User: The target is a DUF1801 domain-containing protein from an unclassified Arthrobacter.

Target sequence: MADYNRHREVDAYLEVLPDWQHAIGEQLRDLIHEAEPEIVETIKRRTQPYFVLDGNVCALLAAKDHINLFLYDGAIVPDPDNIITSGHENKTARTITFHQHDLIPRAPLTAMLRQIAANNRAGGWRKIKGAG

Starting design, a 91-residue minibinder: MKNKNMNPYQYEQIKKKFRNVKSKAGKDLLRELYEMYEEGNSKEEKAKVIYEYEEEKAEDEDEREELMDLEMVFNTFGDDIFEVLSEVLKE

Predicted starting complex, target first:
Amino acid sequence: MADYNRHREVDAYLEVLPDWQHAIGEQLRDLIHEAEPEIVETIKRRTQPYFVLDGNVCALLAAKDHINLFLYDGAIVPDPDNIITSGHENKTARTITFHQHDLIPRAPLTAMLRQIAANNRAGGWRKIKGAG
Amino acid sequence: MKNKNMNPYQYEQIKKKFRNVKSKAGKDLLRELYEMYEEGNSKEEKAKVIYEYEEEKAEDEDEREELMDLEMVFNTFGDDIFEVLSEVLKE
């Protein structure tokens, strides 16, 4: 099997993208499940891939010349390698933008995804942010 | 300005997203962003308004998620969304 349960509509979303975005999307998809095997794929807002564990972890949205990974509650997660590309003034969400030929920063992204999932299991960002 | 970051398929998907905004806060946000775009406000000024809606206008988590989805769309497509939005708002 794929090492995780693949959602058919996530497959469909990625399959209609240009090859380079499809490849980045599949690599991100694999990394997300590697970071936390209990993450579940779903479709929200009709067609958009979301990755969830006790709340949203991240989502994918492709434009013509880039694909974005939207990190829910990424603001309270350490980013020592500075892989976040935008959203720094938002109190909760962060975005990583991938263009053609960009490499996925696998180790630091895995660490961020693990922390977001752990925060969700602990009761979500509101519980953690209130303590800080 | 023509949509340079959307192919026709993406244009239609974003149009459907805007038509399916359900919360009052989400609908109000879209109208406010369109007004700001017409007035020449910067991308940064518009983003700040989105963050304020997420923090101050969402009455529950479902509304917050809808507003965050709109943030994601704006982050991804920038001002290209406003051609789509003008079409939806004229309906």

How does the binder sit?

Reply: Every structure and binding effect here is a computer prediction, not a measurement. The binder's fourth helix lies across the target's strands, where its Met68, Met72, Thr76 and Phe77 cover a largely hydrophobic patch that includes target Leu61 and Phe70. The first helix reaches target Arg46, Gln48, Ala62 and Ala63, while the third rests against the target loop from Glu89 to Lys91.

User: Binder Glu65, in the fourth helix, forms salt bridges with target Lys44 and Arg45 and a hydrogen bond with Asn56. True or false: with E65Q, the binder no longer binds as well as the starting design.

Reply: True, it is predicted to bind far less well, and it cannot be placed reliably on the target. Glutamine has a similar size but no charge, so the negative charge facing those basic residues probably matters. The starting design remains the working design.

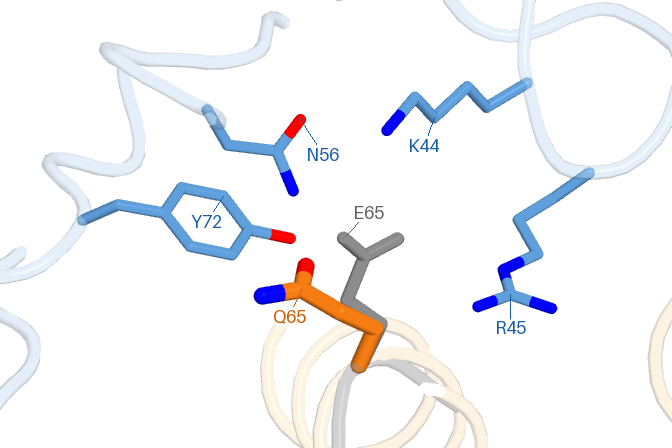
E65Q laid onto the earlier pose, with the old side chain in gray, the new one in orange and target Lys44, Arg45, Asn56 and Tyr72 in blue. Dashes in these pictures mark polar contacts in a single prediction; the text counts only contacts that most of the models share.

User: Binder Lys24, in the second helix, makes no lasting contact with the target. Is binding lost with K24Q?

Reply: No, predicted binding is preserved. Glutamine also stays clear of the target, which likely explains why little changes. The mutation is not kept.

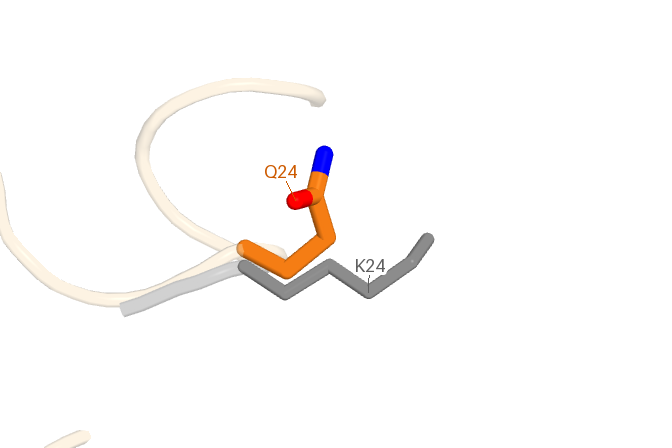
K24Q, with no target residue close enough to be drawn.

User: Binder Tyr51, in the third helix, rests against target Glu89 and Asn90. Does Y51K undermine what the working design does well?

Reply: Yes, the predictions say it does so severely, leaving no trustworthy binding pose. A flexible lysine probably cannot replace the broad ring against this loop, even with an acidic residue nearby. Tyr51 stays.

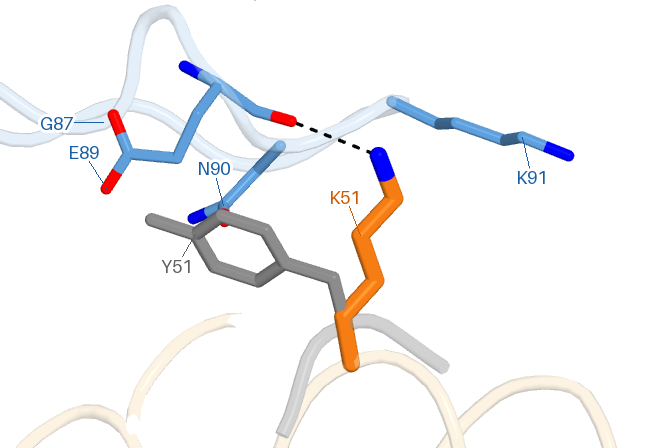
Y51K beside target Gly87, Glu89, Asn90 and Lys91.

User: Binder Asn5, in the opening loop, shares a backbone-to-backbone hydrogen bond with target Lys64. True or false: with N5Y, the binder no longer binds as well as the working design.

Reply: False; it is now predicted to bind better. Tyrosine keeps that bond and also leans on target Asp65 and His66, while binder Asn3 gains a backbone hydrogen bond to target Lys64. The ring probably adds contact surface and helps settle the loop. N5Y joins the working design.

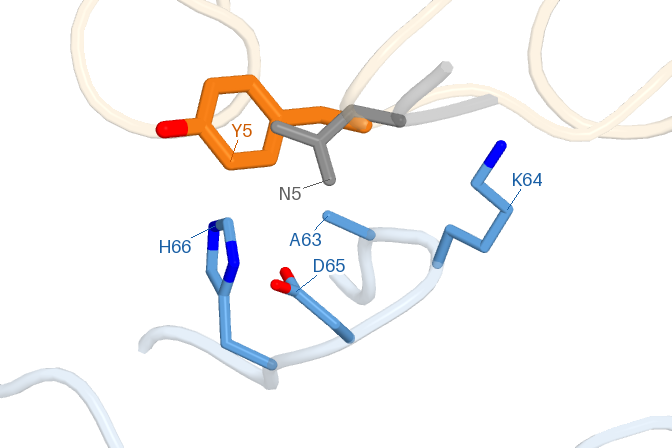
N5Y beside target Ala63, Lys64, Asp65 and His66.

User: Binder Asn75, in the fourth helix, hydrogen-bonds to Thr95 on a target strand. Is binding lost with N75E?

Reply: Yes, predicted binding declines sharply, and the binder's placement becomes uncertain. Glutamate is longer and charged, and its side chain cannot donate a hydrogen bond, so it may suit this spot poorly. Asn75 stays.

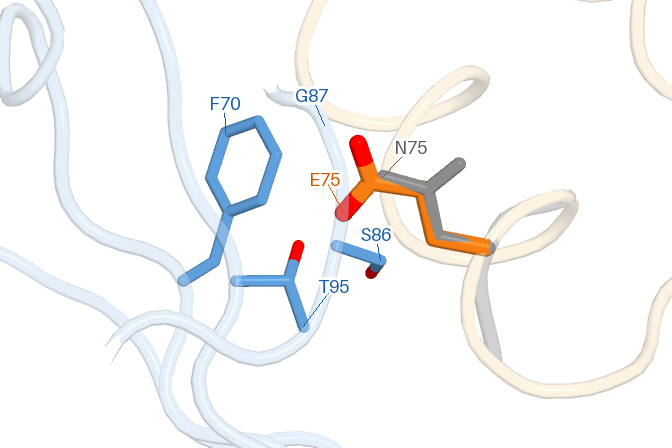
N75E laid onto the earlier pose, with target Phe70, Ser86, Gly87 and Thr95.

User: Binder Lys57, in the third helix, has no consistent partner on the target. Does K57Q undermine the working design?

Reply: Yes, it weakens the computed binding. Glutamine finds no partner either. Elsewhere, binder Glu61 gains a salt bridge with target Arg126 and binder Arg64 settles against target Trp125, so the contacts do not explain the decline. The mutation is dropped.

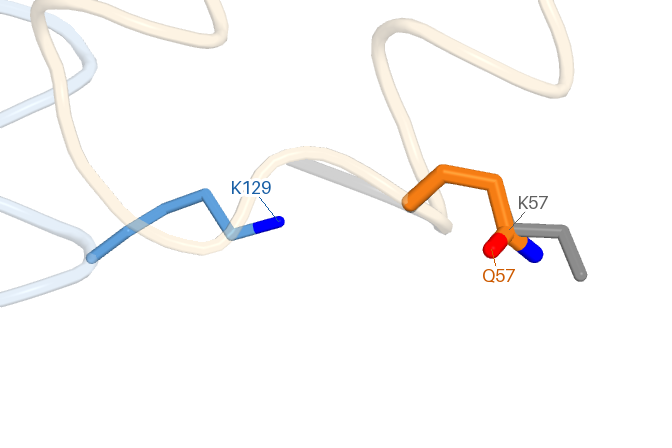
K57Q with target Lys129.

User: Binder Met72, in the fourth helix, nestles among target strand residues including Ala59, Leu61 and Phe70. True or false: with M72Y, the binder no longer matches the working design.

Reply: True, it is expected to bind much less well, and no dependable pose emerges. Methionine can bend to fit a hydrophobic hollow, whereas a rigid ring with a polar tip probably crowds it. Met72 stays.

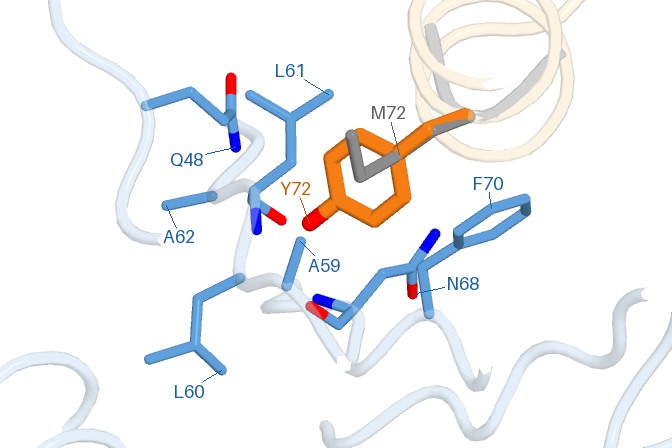
M72Y laid onto the earlier pose, among target residues including Gln48, Ala59, Leu61 and Phe70.

User: Back to binder Tyr51 and its contact with target Glu89 and Asn90. Is binding lost with Y51L?

Reply: Yes, modelled binding declines. Leucine still touches both residues, but binder Glu71 no longer lies against target Phe70. The smaller side chain may support this edge of the interface less well than the ring, which is retained.

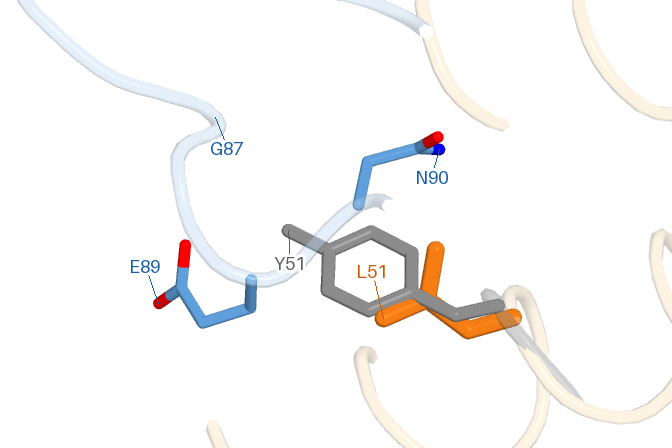
Y51L beside target Gly87, Glu89 and Asn90.

User: Binder Phe77, in the fourth helix, sits against target Leu61 and Ala63. Does F77W undermine what the working design already achieves?

Reply: Yes, predicted binding suffers greatly. Tryptophan reaches the same residues, but binder Asn3 loses its hydrogen bond to target Lys64, and binder Glu66 comes away from target Arg45. Binder Arg64 also ends up near target Arg126, another positive charge. The larger ring may shift the whole binder, and Phe77 is kept.

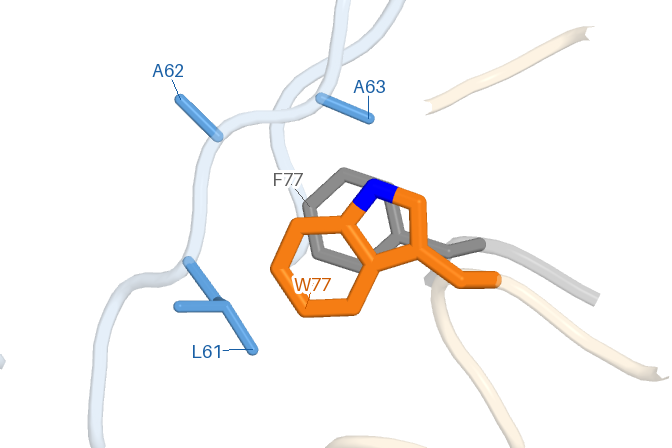
F77W beside target Leu61, Ala62 and Ala63.

User: Binder Glu66, in the fourth helix, lies against target Arg45. True or false: with E66Q, the binder no longer binds as well as the working design.

Reply: False; it is predicted to bind about as well. Glutamine only grazes target Arg45, so this acid seems much less important than neighboring binder Glu65. The working design is unchanged.

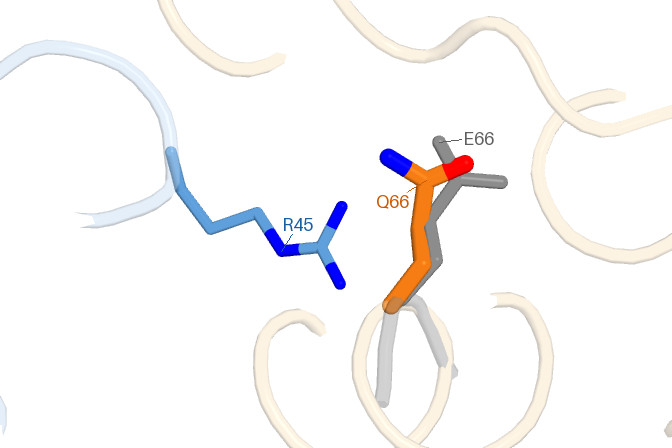
E66Q beside target Arg45.

User: Y51E puts an acid where binder Tyr51 meets target Glu89 and Asn90. Is binding lost?

Reply: Yes, computed binding falls. Glutamate touches target Asn90 and Lys91 and hydrogen-bonds to the latter's backbone. Binder Tyr9, Gln13 and Arg64 gain contact with target Val16, Thr47 and Trp125, respectively. However, binder Glu54 and Glu71 lose their hydrogen bonds to target Asn90, and Glu71 leaves target Phe70. Since lysine, leucine and glutamate all fall short, tyrosine probably seats this loop best, and it stays.

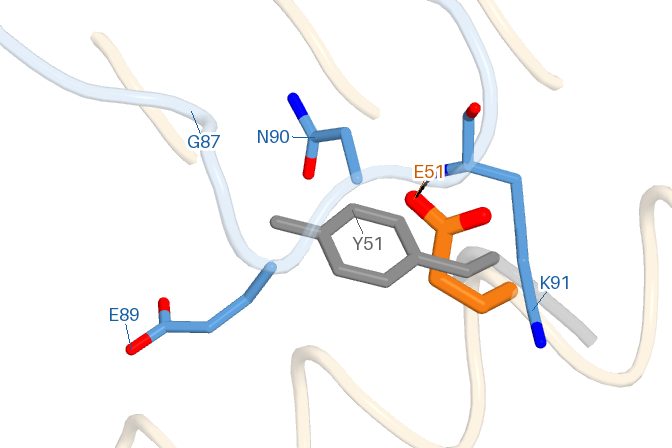
Y51E beside target Gly87, Glu89, Asn90 and Lys91.

User: Binder Gln13, in the first helix, hydrogen-bonds to target Thr47. Does Q13S undermine the working design?

Reply: No, it keeps pace in the predictions. The shorter serine hardly reaches target Thr47, suggesting that this hydrogen bond contributes little. The mutation is not carried forward.

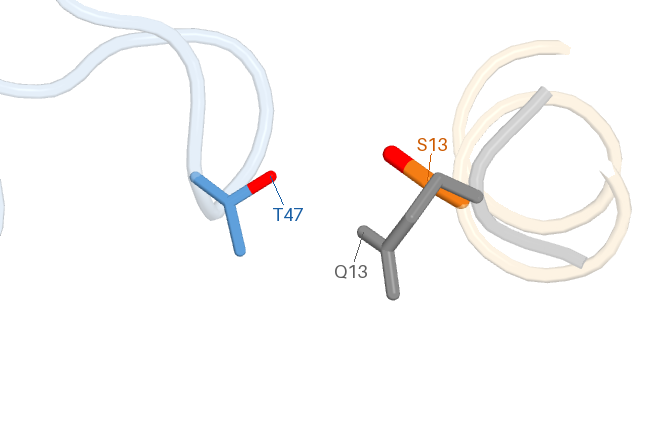
Q13S beside target Thr47.

User: K57W replaces binder Lys57, which has no regular target contact, with a large aromatic residue. True or false: this design no longer binds as well as the working design.

Reply: True, it is expected to bind less well. Tryptophan makes no lasting contact either, and binder Arg64 comes close to the similarly charged target Arg126. Both replacements at position 57 remove a positive charge, so lysine may help indirectly, though the contacts do not show how. Lys57 stays.

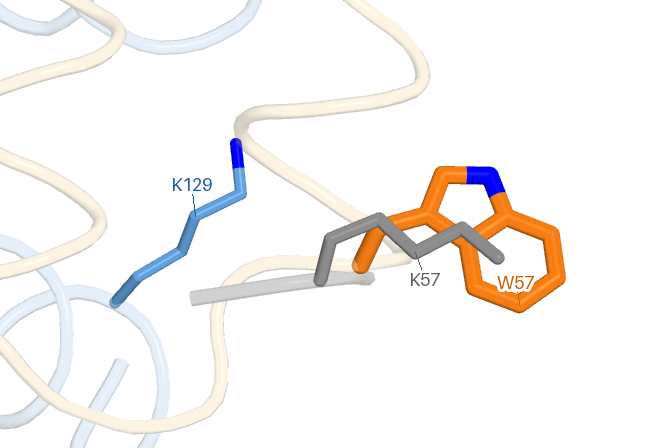
K57W with target Lys129.

User: Binder Asp69, in the fourth helix, touches target Arg45 and hydrogen-bonds to target Tyr50. Is binding lost with D69F?

Reply: No, predicted binding improves. Phenylalanine gives up the hydrogen bond but still lies against target Arg45. Elsewhere, binder Lys17 gains a hydrogen bond to target Thr47, binder Glu61 a salt bridge with target Arg126, and binder Arg64 contact with target Trp125. Aromatic rings pair well with arginine's flat, charged end, which may explain the gain. D69F joins N5Y in the working design.

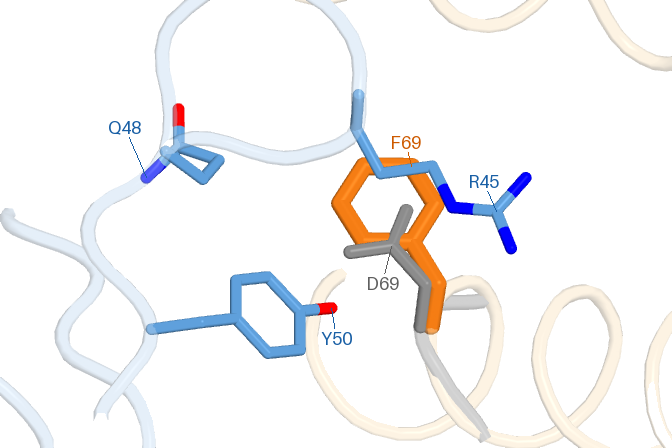
D69F beside target Arg45, Gln48 and Tyr50.

User: Binder Asn75 still hydrogen-bonds to target Thr95. Does N75E undermine this updated working design?

Reply: Yes, the predicted loss is again large, with no reliable placement on the target. Seeing this with either residue at binder position 69 supports the idea that the site suits a short, neutral amide better than a longer acid. Asn75 stays.

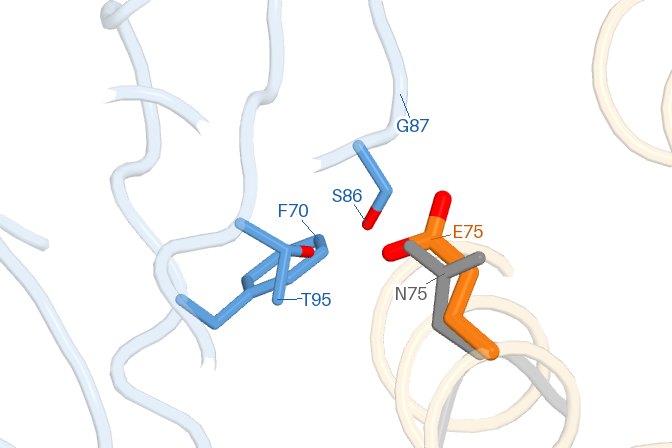
N75E laid onto the working design's pose, with target Phe70, Ser86, Gly87 and Thr95.

User: Binder Tyr9, in the first helix, makes no persistent target contact. True or false: with Y9K, the binder no longer binds as well as the working design.

Reply: True, modelled binding is far weaker, and the pose becomes uncertain. Direct contacts do not account for this. The ring might support the binder's own structure, or the added charge might be unfavorable. Tyr9 is kept.

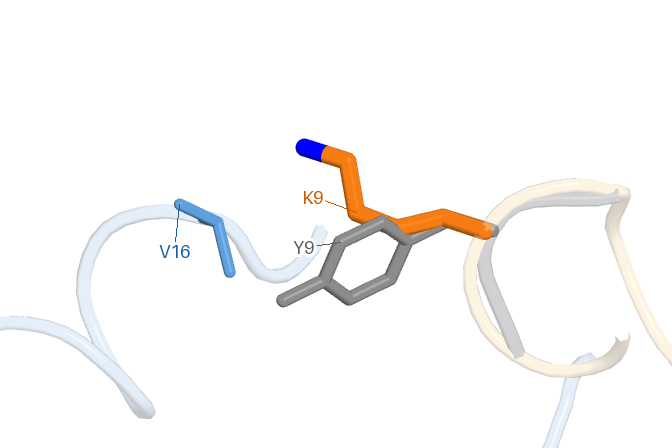
Y9K laid onto the earlier pose, with target Val16.

User: Binder Lys16, also in the first helix, has no stable contact with the target. Is binding lost with K16E?

Reply: No, it is predicted to be preserved. Glutamate just brushes target Arg46. Binder Gln10 gains hydrogen bonds to the backbone of target Ala63 and Lys64, and binder Met72 touches target Tyr50, but with no clear net benefit. Position 16 may be too peripheral for its charge to matter, and the mutation is not kept.

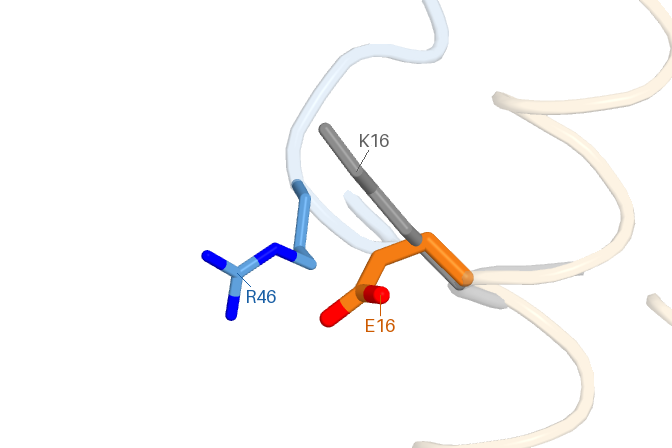
K16E beside target Arg46.

User: Which design comes out best overall?

Reply: N5Y/D69F, which is predicted to bind better than the starting design and has a confidently modelled interface.

Its sequence: MKNKYMNPYQYEQIKKKFRNVKSKAGKDLLRELYEMYEEGNSKEEKAKVIYEYEEEKAEDEDEREELMFLEMVFNTFGDDIFEVLSEVLKE

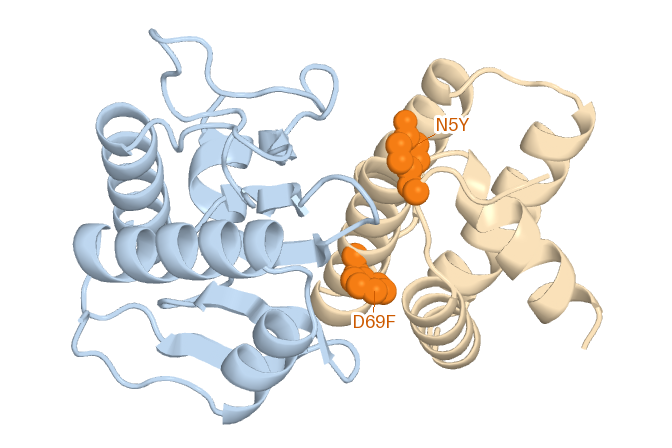
The whole N5Y/D69F complex, with the target in pale blue, the binder in pale orange and the mutated side chains as orange spheres.

User: What does this target want from a binder?

Reply: The predictions favor a helix that fits closely over target Ala59, Leu61 and Phe70, with flexible methionine at binder position 72 and phenylalanine at 77. Along that helix, they favor a negative charge at 65 for target Lys44 and Arg45, a neutral amide at 75 for target Thr95, and an aromatic ring at 69 against target Arg45. Tyrosines suit the flanking target loops, with binder position 5 against target Asp65 and His66 and position 51 against target Glu89 and Asn90.

They argue against bulkier rings at binder positions 72 and 77, neutralizing 65, placing an acid at 75 or removing the ring at 51. Binder Tyr9 and Lys57 also appear worth keeping despite their lack of lasting target contacts, while the mutations tried at 13, 16, 24 and 66 make little predicted difference.